A binder for the antitoxin RelB of Escherichia coli has to accommodate two kinds of surface. The site includes a helical stretch in which aliphatic side chains lie among acidic and basic ones, followed by a largely extended C-terminal tail with backbone groups available for hydrogen bonding. The chemical problem is to cover the nonpolar parts of both without stranding their polar neighbours away from water.

Target sequence: MGSINLRIDDELKARSYAALEKMGVTPSEALRLMLEYIADNERLPFKQTLLSDEDAELVEIVKERLRNPKPVRVTLDEL

The starting design was a helical minibinder of 75 residues: SDKEEVLEILKRFLARSSPRVAAAFKELARAILQAESEEEAEEAYEKYGEEIESLSRSKAAALMPALLYQNLLVQ

Modelled complex:
């Protein structure tokens, strides 16, 4: 039987624990699921999600606009 | 139109962002729009760009401050 110890910022811990409580998942169970995923897939689930087809498409669209800027006027109300 | 396209890009980014990233991004937009000079706008861009990068490791988050800056026109 092994143990895992992690030190994290107090505010991050409070926010994450509150979110997990709303989900009905304990911190220990969430961590076990993460480790099981890593062991089974040899990758992190959320890093693969951050490089999804949607994220990659958005990045390419933004790069093109940065290369060929066409300034417009955007207001805070429109966001 | 170009405006509709830029708005779609910005809204897609905000929808995928955490509340902290979204808030910092909107504060960047506010600071750019309230700037009284190009120097002040550039300072806001650099300050909030660094904050956003500290809050998110997404490639999109690294690029969005520049897109916002170019399209909010400091006039």
């Amino acid at each position: 039987m092994g143990s895992i110890n992690l030190r994290i910022d107090d505010e991050l811990k409070a926010r994450s624990y509150a979110a997990l409580e709303k989900m009905g998942v304990t911190p220990s169970e969430a961590l076990r699921l993460m480790l099981e995923y890593i062991a089974d897939n040899e990758r992190l689930p959320f890093k693969q999600t951050l490089l999804s087809d949607e994220d990659a498409e958005l990045v390419e669209i933004v790069k093109e606009r940065l290369r060929n800027p066409k300034p417009v006027r955007v207001t805070l109300d429109e966001l | 139109s170009d405006k509709e396209e830029v708005l779609e890009i910005l809204k897609r980014f905000l929808a995928r962002s955490s509340p902290r990233v979204a808030a910092a991004f909107k504060e960047l937009a506010r600071a750019i729009l309230q700037a009284e000079s190009e120097e002040e706008a550039e300072e806001a861009y650099e300050k909030y760009g660094e904050e956003i990068e500290s809050l998110s490791r997404s490639k999109a988050a690294a690029l969005m401050p520049a897109l916002l800056y170019q399209n909010l026109l400091v006039q």

All structures and outcomes reported here were computed with a structural model, and although plausible, none has been checked by measurement. Each trial made one or more replacements in the incumbent, the best design up to that point. Residues of RelB are marked as the target's, and all others belong to the binder.

## Trial 1: K11R

The replacement K11R, in helix 1, scored about level with the starting design and was not kept. It preserved the positive charge, and neither version could be placed reliably on the target.

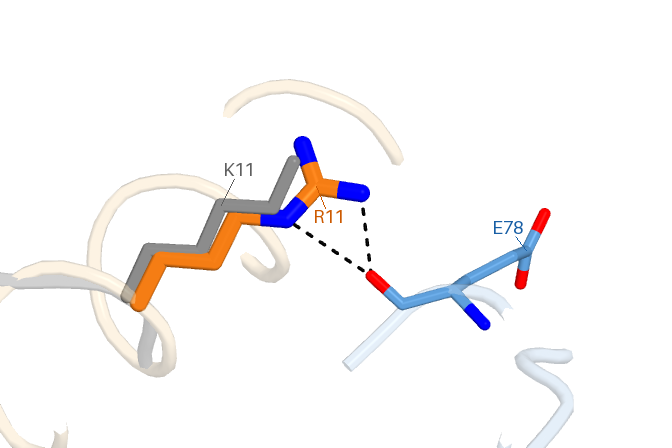
K11R near target E78, with the old binder laid onto the new pose, the old side chain in gray, the new in orange and the target's residues in blue. Each close-up shows one of several predicted models, with close polar atoms joined by dashes; the text goes by what most predictions agree on, which may be fewer bonds.

## Trial 2: N71Y

N71Y, in helix 4, scored as poorly as the starting design, which remained the incumbent. Exchanging a small amide for an aromatic ring left the binding mode unresolved.

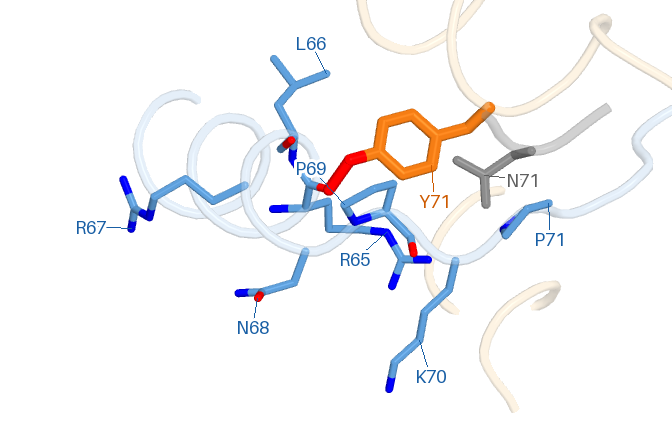
N71Y with target residues R65 to P71.

## Trial 3: R12I

With R12I in helix 1, the score hardly moved, and arginine was retained. A branched hydrocarbon in place of the charge produced no dependable arrangement of the two chains.

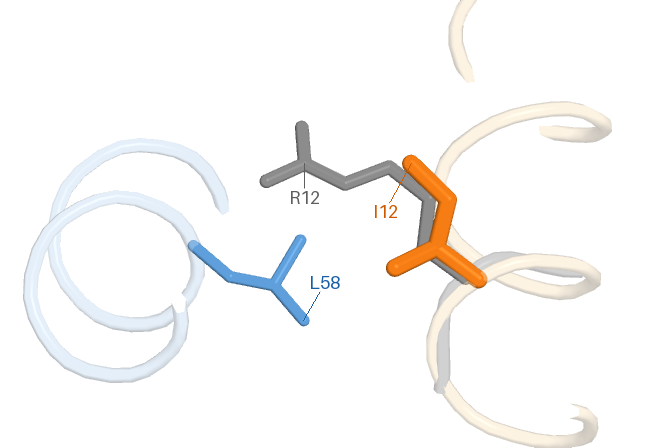
R12I near target L58, with the old binder superimposed on the new pose.

## Trial 4: L33Y

L33Y, in helix 2, left the score just as low and was set aside. The complex was still too uncertain for contacts to be assigned to either side chain.

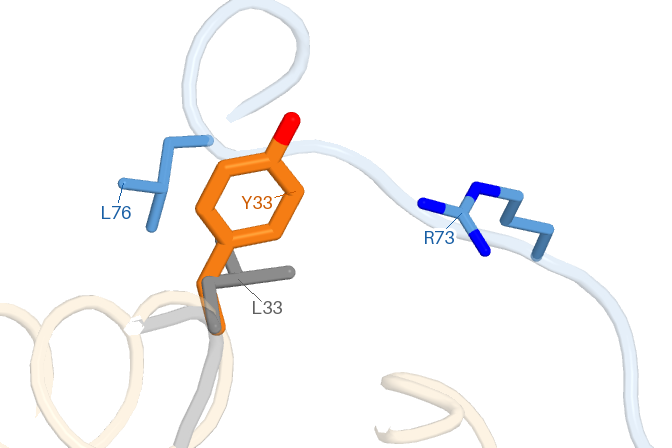
L33Y near target R73 and L76, with the old binder superimposed on the new pose.

## Trial 5: L10F and V74P

L10F in helix 1 and V74P in the C-terminal loop together scored slightly above the starting design, giving a new incumbent. Contacts could now be assigned: F10 lay against target L79, while P74 only grazed target R73. The larger ring may have offered the target's terminal leucine more nonpolar surface, and proline may have stiffened the loop, but their contributions could not be separated.

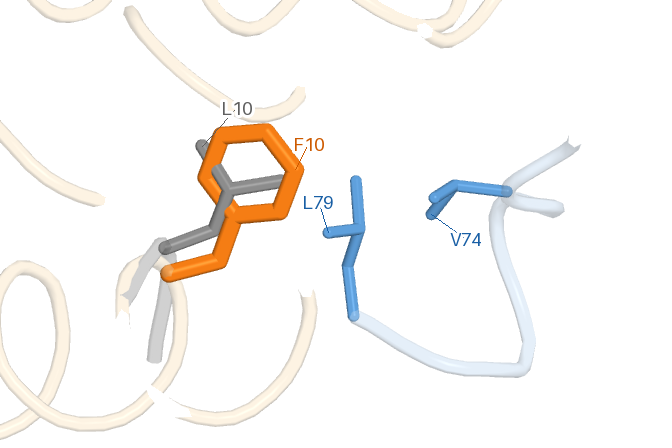
L10F with target V74 and L79.

## Trial 6: A29W

A29W, in helix 2, was neither superior nor inferior by the score and was not adopted. Alanine had scarcely reached target L76 and L79, whereas tryptophan covered target V74, T75, L76 and L79 and hydrogen-bonded to the backbone of the valine. However, F10 lost target L79, and K3 lost its hydrogen bond to the backbone of target R73. The indole seems to have traded existing contacts for new ones.

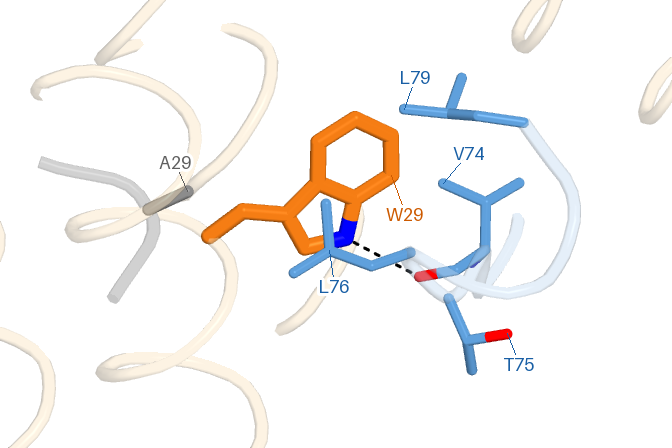
A29W with target V74, T75, L76 and L79.

## Trial 7: V6T

V6T, in helix 1, scored above the incumbent and was carried forward. Valine had rested against target R65 and V72. Threonine, similar in shape but bearing a hydroxyl, kept the latter contact and hydrogen-bonded to the arginine, which suggests that it suited this boundary between polar and nonpolar surface. E5 also gained a salt bridge to target K70, although the bridge from D2 to target R65 was lost, as were hydrogen bonds from K3 and S58.

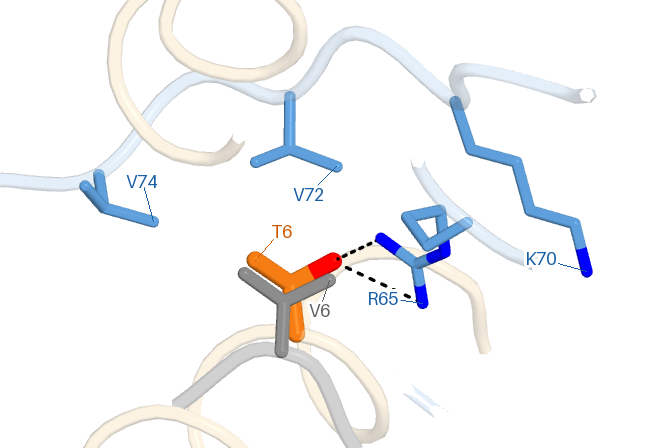
V6T with target R65, K70, V72 and V74.

## Trial 8: E53R and L67F

Pairing E53R in helix 3 with L67F in helix 4 left the score essentially unchanged, so the incumbent stood. Position 53 made no persistent target contact with either charge. Phenylalanine kept leucine's contacts with target V62 and R65 but gave up target L66. Gains elsewhere, including L33 against target L79, may have been offset by losses such as K59 against target V59.

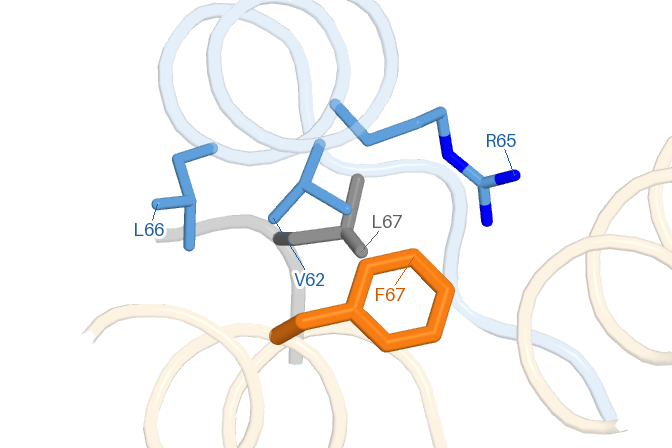
L67F with target V62, R65 and L66.

## Trial 9: S17Q, L67F and L73R

The combination of S17Q, L67F and L73R was slightly superior by the score, and all three were kept. Loop position 17 had no lasting target contact before or after, and F67 again met target V62 and R65. In the C-terminal loop, the new arginine lost leucine's packing against target V72 but stayed against target P71 and R73, and its backbone pairing extended from target V72 to include target V74. Such strand-like pairing would suit an extended tail, although no single replacement could be credited.

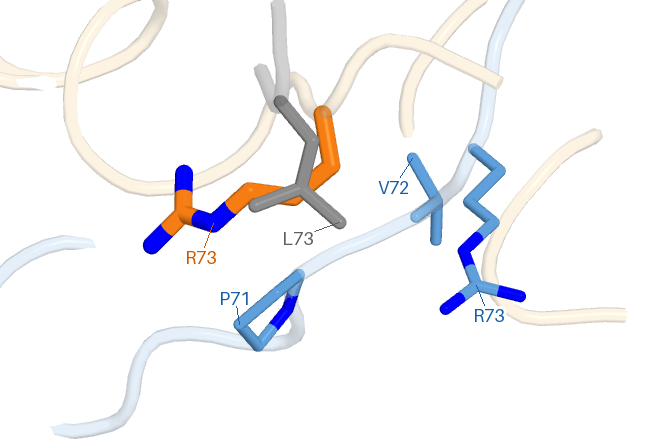
L73R with target P71, V72 and R73.

## Trial 10: R16Y

A design carrying R16Y, in helix 1, scored above the incumbent and succeeded it. Arginine had formed salt bridges with target E54 and D55. Tyrosine lay against both acids, reached target L51 and L58, and hydrogen-bonded to target D55. That aspartate also gained hydrogen bonds from S58 and the backbones of K59 and A60, at the start of helix 4. A ring with a polar tip apparently matched this patch of leucines and carboxylates better than an opposite charge did.

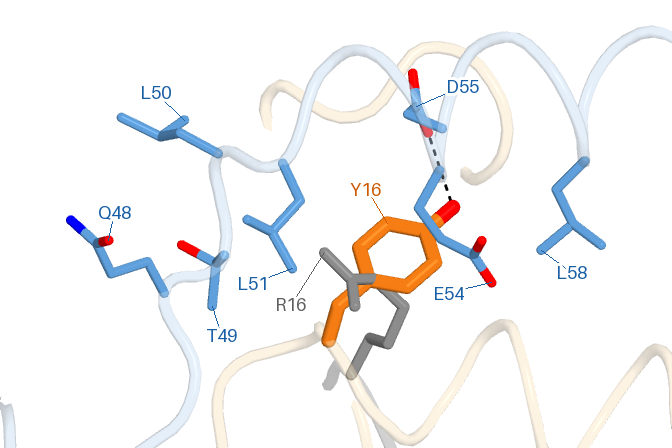
R16Y with target L51, E54, D55 and L58 among the residues drawn.

## Trial 11: Y16N

Y16N proved inferior by the score, and tyrosine stayed. Asparagine gave up the contacts with target L51, E54, D55 and L58, and its backbone bonded to target Q48 instead, as did those of Q17 and S18. S58 lost its bond to target D55, and F10 parted from target L79. The short amide probably lacked the reach and nonpolar area to span the patch.

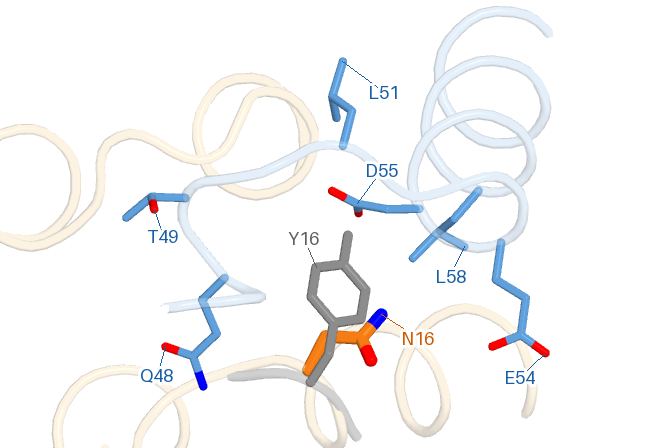
Y16N with target Q48, T49, L51, E54, D55 and L58.

## Trial 12: Q70K

Q70K, in helix 4, scored on a par with the incumbent and was not retained. Lysine kept glutamine's contact with target P69 and added target L66, presumably through its methylene chain. Y16 also reached target T49, but L72 and R73 lost their respective packing and backbone bond with target V74, which may have cancelled the gains.

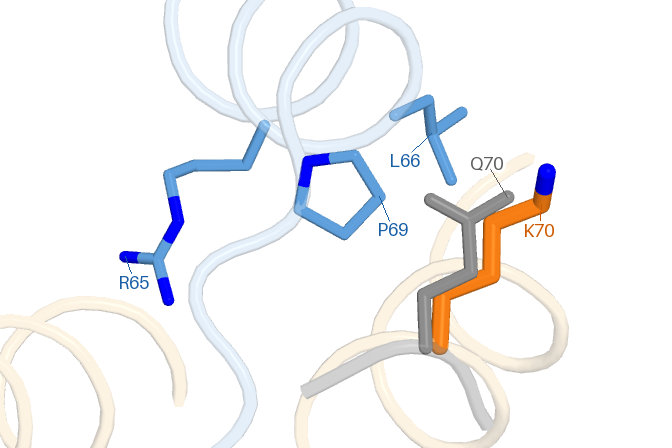
Q70K with target R65, L66 and P69.

## Trial 13: F13V

F13V, in helix 1, scored below the incumbent and was discarded. Valine packed against target L58, which phenylalanine had only brushed, so the local contact did not explain the decline. The cost may have been indirect, since Y16 lost both its packing and its hydrogen bond with target D55, and K3 lost its bond to the backbone of target R73.

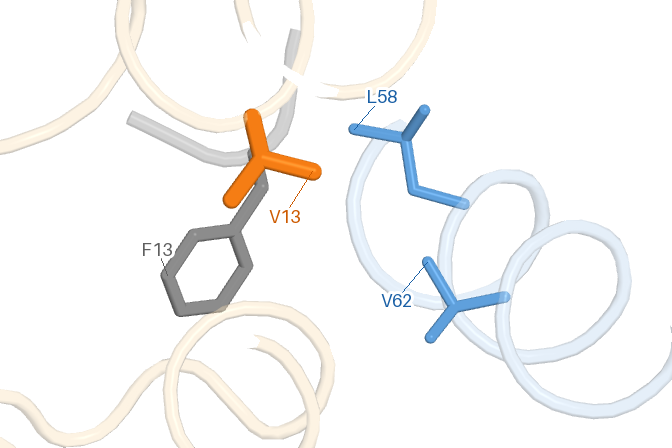
F13V with target L58 and V62.

## Trial 14: F13I

By the score, F13I was inferior to the incumbent, which was kept. Isoleucine likewise settled against target L58. Y16 again left target D55, this time hydrogen-bonding to target K47, and E5 lost its salt bridge to target K70. Both branched side chains may have altered how helix 1 presented the tyrosine one turn away.

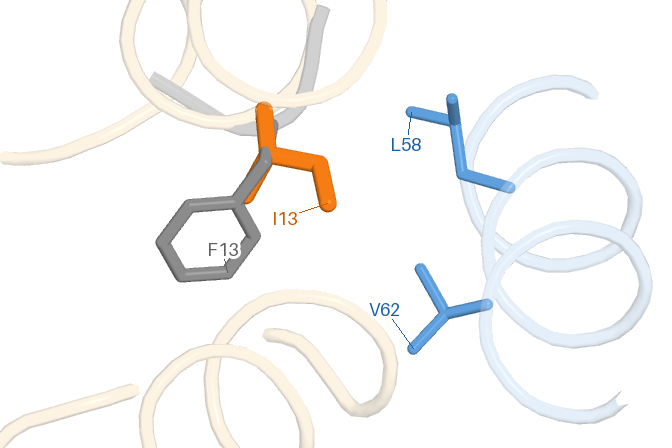
F13I with target L58 and V62.

## Trial 15: F13W

The F13W design scored below the incumbent, leaving phenylalanine in place. Tryptophan made fuller contact with target L58, but Y16 lost its packing against target E54, and A29 lost target L79. Aromatic character alone was therefore insufficient. Since smaller and larger side chains both fared worse, phenylalanine's particular shape probably helped to seat the surrounding interface.

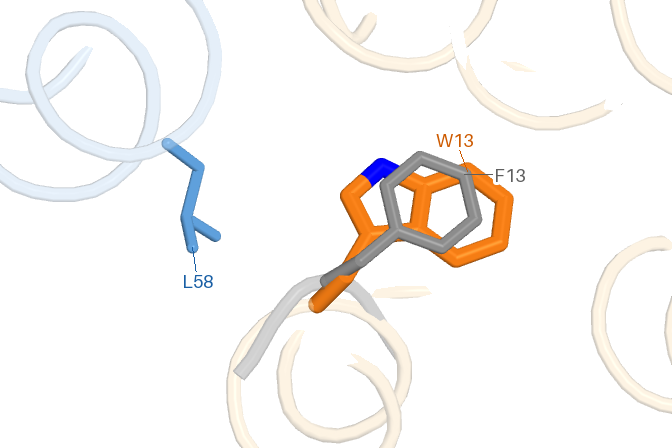
F13W with target L58.

## Trial 16: K3A, Q70K and N71Q

K3A in helix 1, combined with Q70K and N71Q in helix 4, scored slightly below the incumbent, and none was adopted. Alanine still touched target V72 but lost lysine's packing against target V74, its bond to the backbone of target R73 and its salt bridge with target E78. Position 70 shifted from target P69 to target L66, while Q71 preserved asparagine's hydrogen bonds and added contacts with target R65 and P69. A looser predicted hold on the tail could account for the decline, but it could not be assigned to K3A alone.

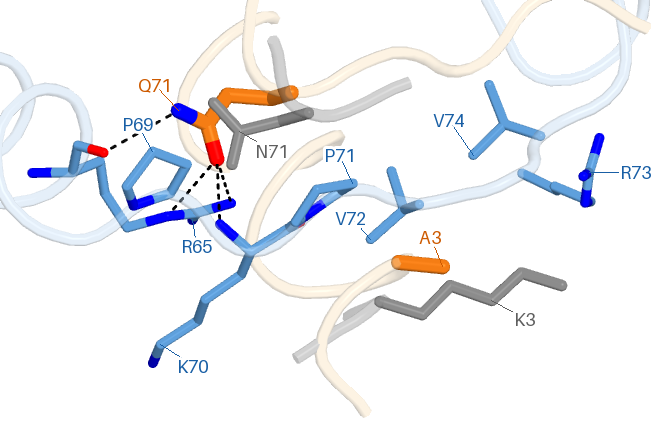
N71Q and K3A with target R65 and P69 to V74.

## Trial 17: F13V and K59P

Together, F13V and K59P were inferior by the score and were dropped. Valine again met target L58. At the start of helix 4, the backbone of K59 had hydrogen-bonded to target D55, whereas proline, which has no amide hydrogen to donate, only skimmed target D55 and V59. Because F13V had already lowered the score by itself, any separate cost of proline remained uncertain.

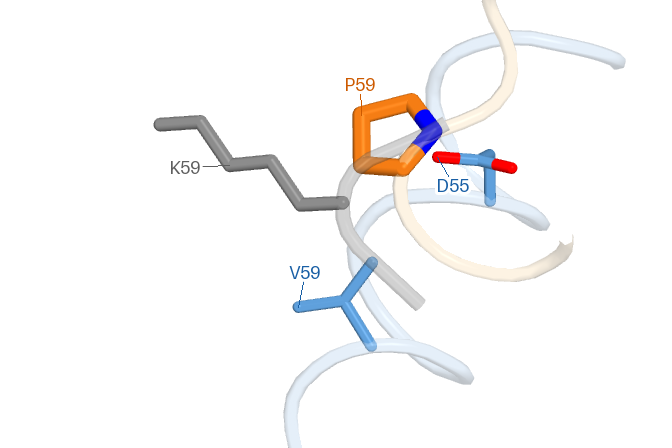
K59P with target D55 and V59.

## Trial 18: R30L

R30L, in helix 2, was probably inferior by the score and did not displace the incumbent. Leucine retained arginine's contact with target L76 and added target L79. Meanwhile K3 and L72 both lost target V74, and K3 lost its bond to the backbone of target R73. Extra coverage at the tip of the tail may thus have come at the expense of the segment before it.

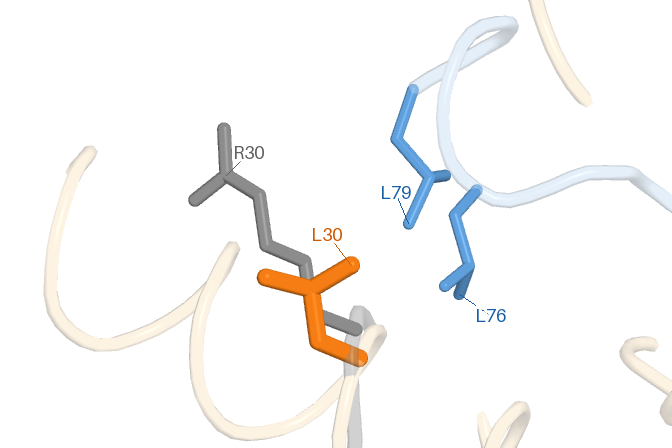
R30L with target L76 and L79.

## What the target wants from a binder

The best design overall was that of trial 10, which carried V6T, L10F, R16Y, S17Q, L67F, L73R and V74P. It scored far above the starting design, although its interface was predicted with only moderate confidence.

Its sequence was: SDKEETLEIFKRFLAYQSPRVAAAFKELARAILQAESEEEAEEAYEKYGEEIESLSRSKAAALMPAFLYQNLRPQ

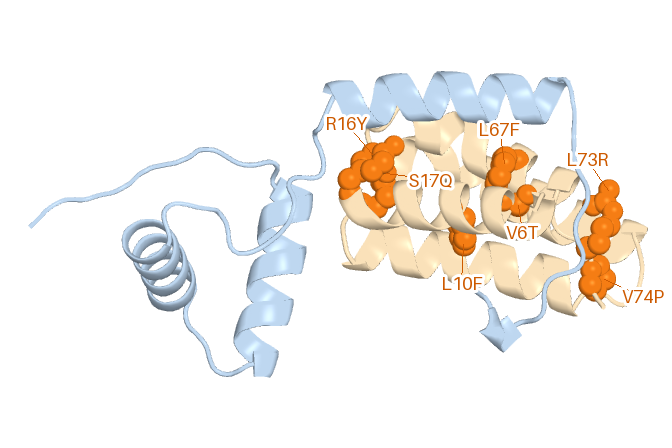
The whole final complex, with the target in pale blue, the binder in pale orange and the side chains that differ from the start as orange spheres.

Along the target's helix, the predictions favored tyrosine at binder position 16, where it could cover target L51 and L58 while bonding to target D55. S58 and the backbone at positions 59 and 60 supplied further partners for that aspartate. Phenylalanine was preferred at position 13 despite its light contact, and a small hydroxyl-bearing side chain suited position 6, beside target R65. The nonpolar L63 and F67 covered the surface around target V62, though neither was tested alone.

Along the tail, the favored design paired the backbone of positions 71 and 73 with target V72 and V74, set K3 against target E78, and gathered the nonpolar F10, A29 and L33 around target L79. Side-chain preferences were less certain here, since the gains came from combined replacements.

The predictions argued against asparagine at position 16, against valine, isoleucine or tryptophan at 13 and, more tentatively, against alanine at 3, leucine at 30 or proline at 59. Added local contact at positions 29 and 70 brought no benefit. Overall, they favored side chains that served both the polar and the nonpolar groups of RelB while preserving the hydrogen bonds around target D55 and along the tail.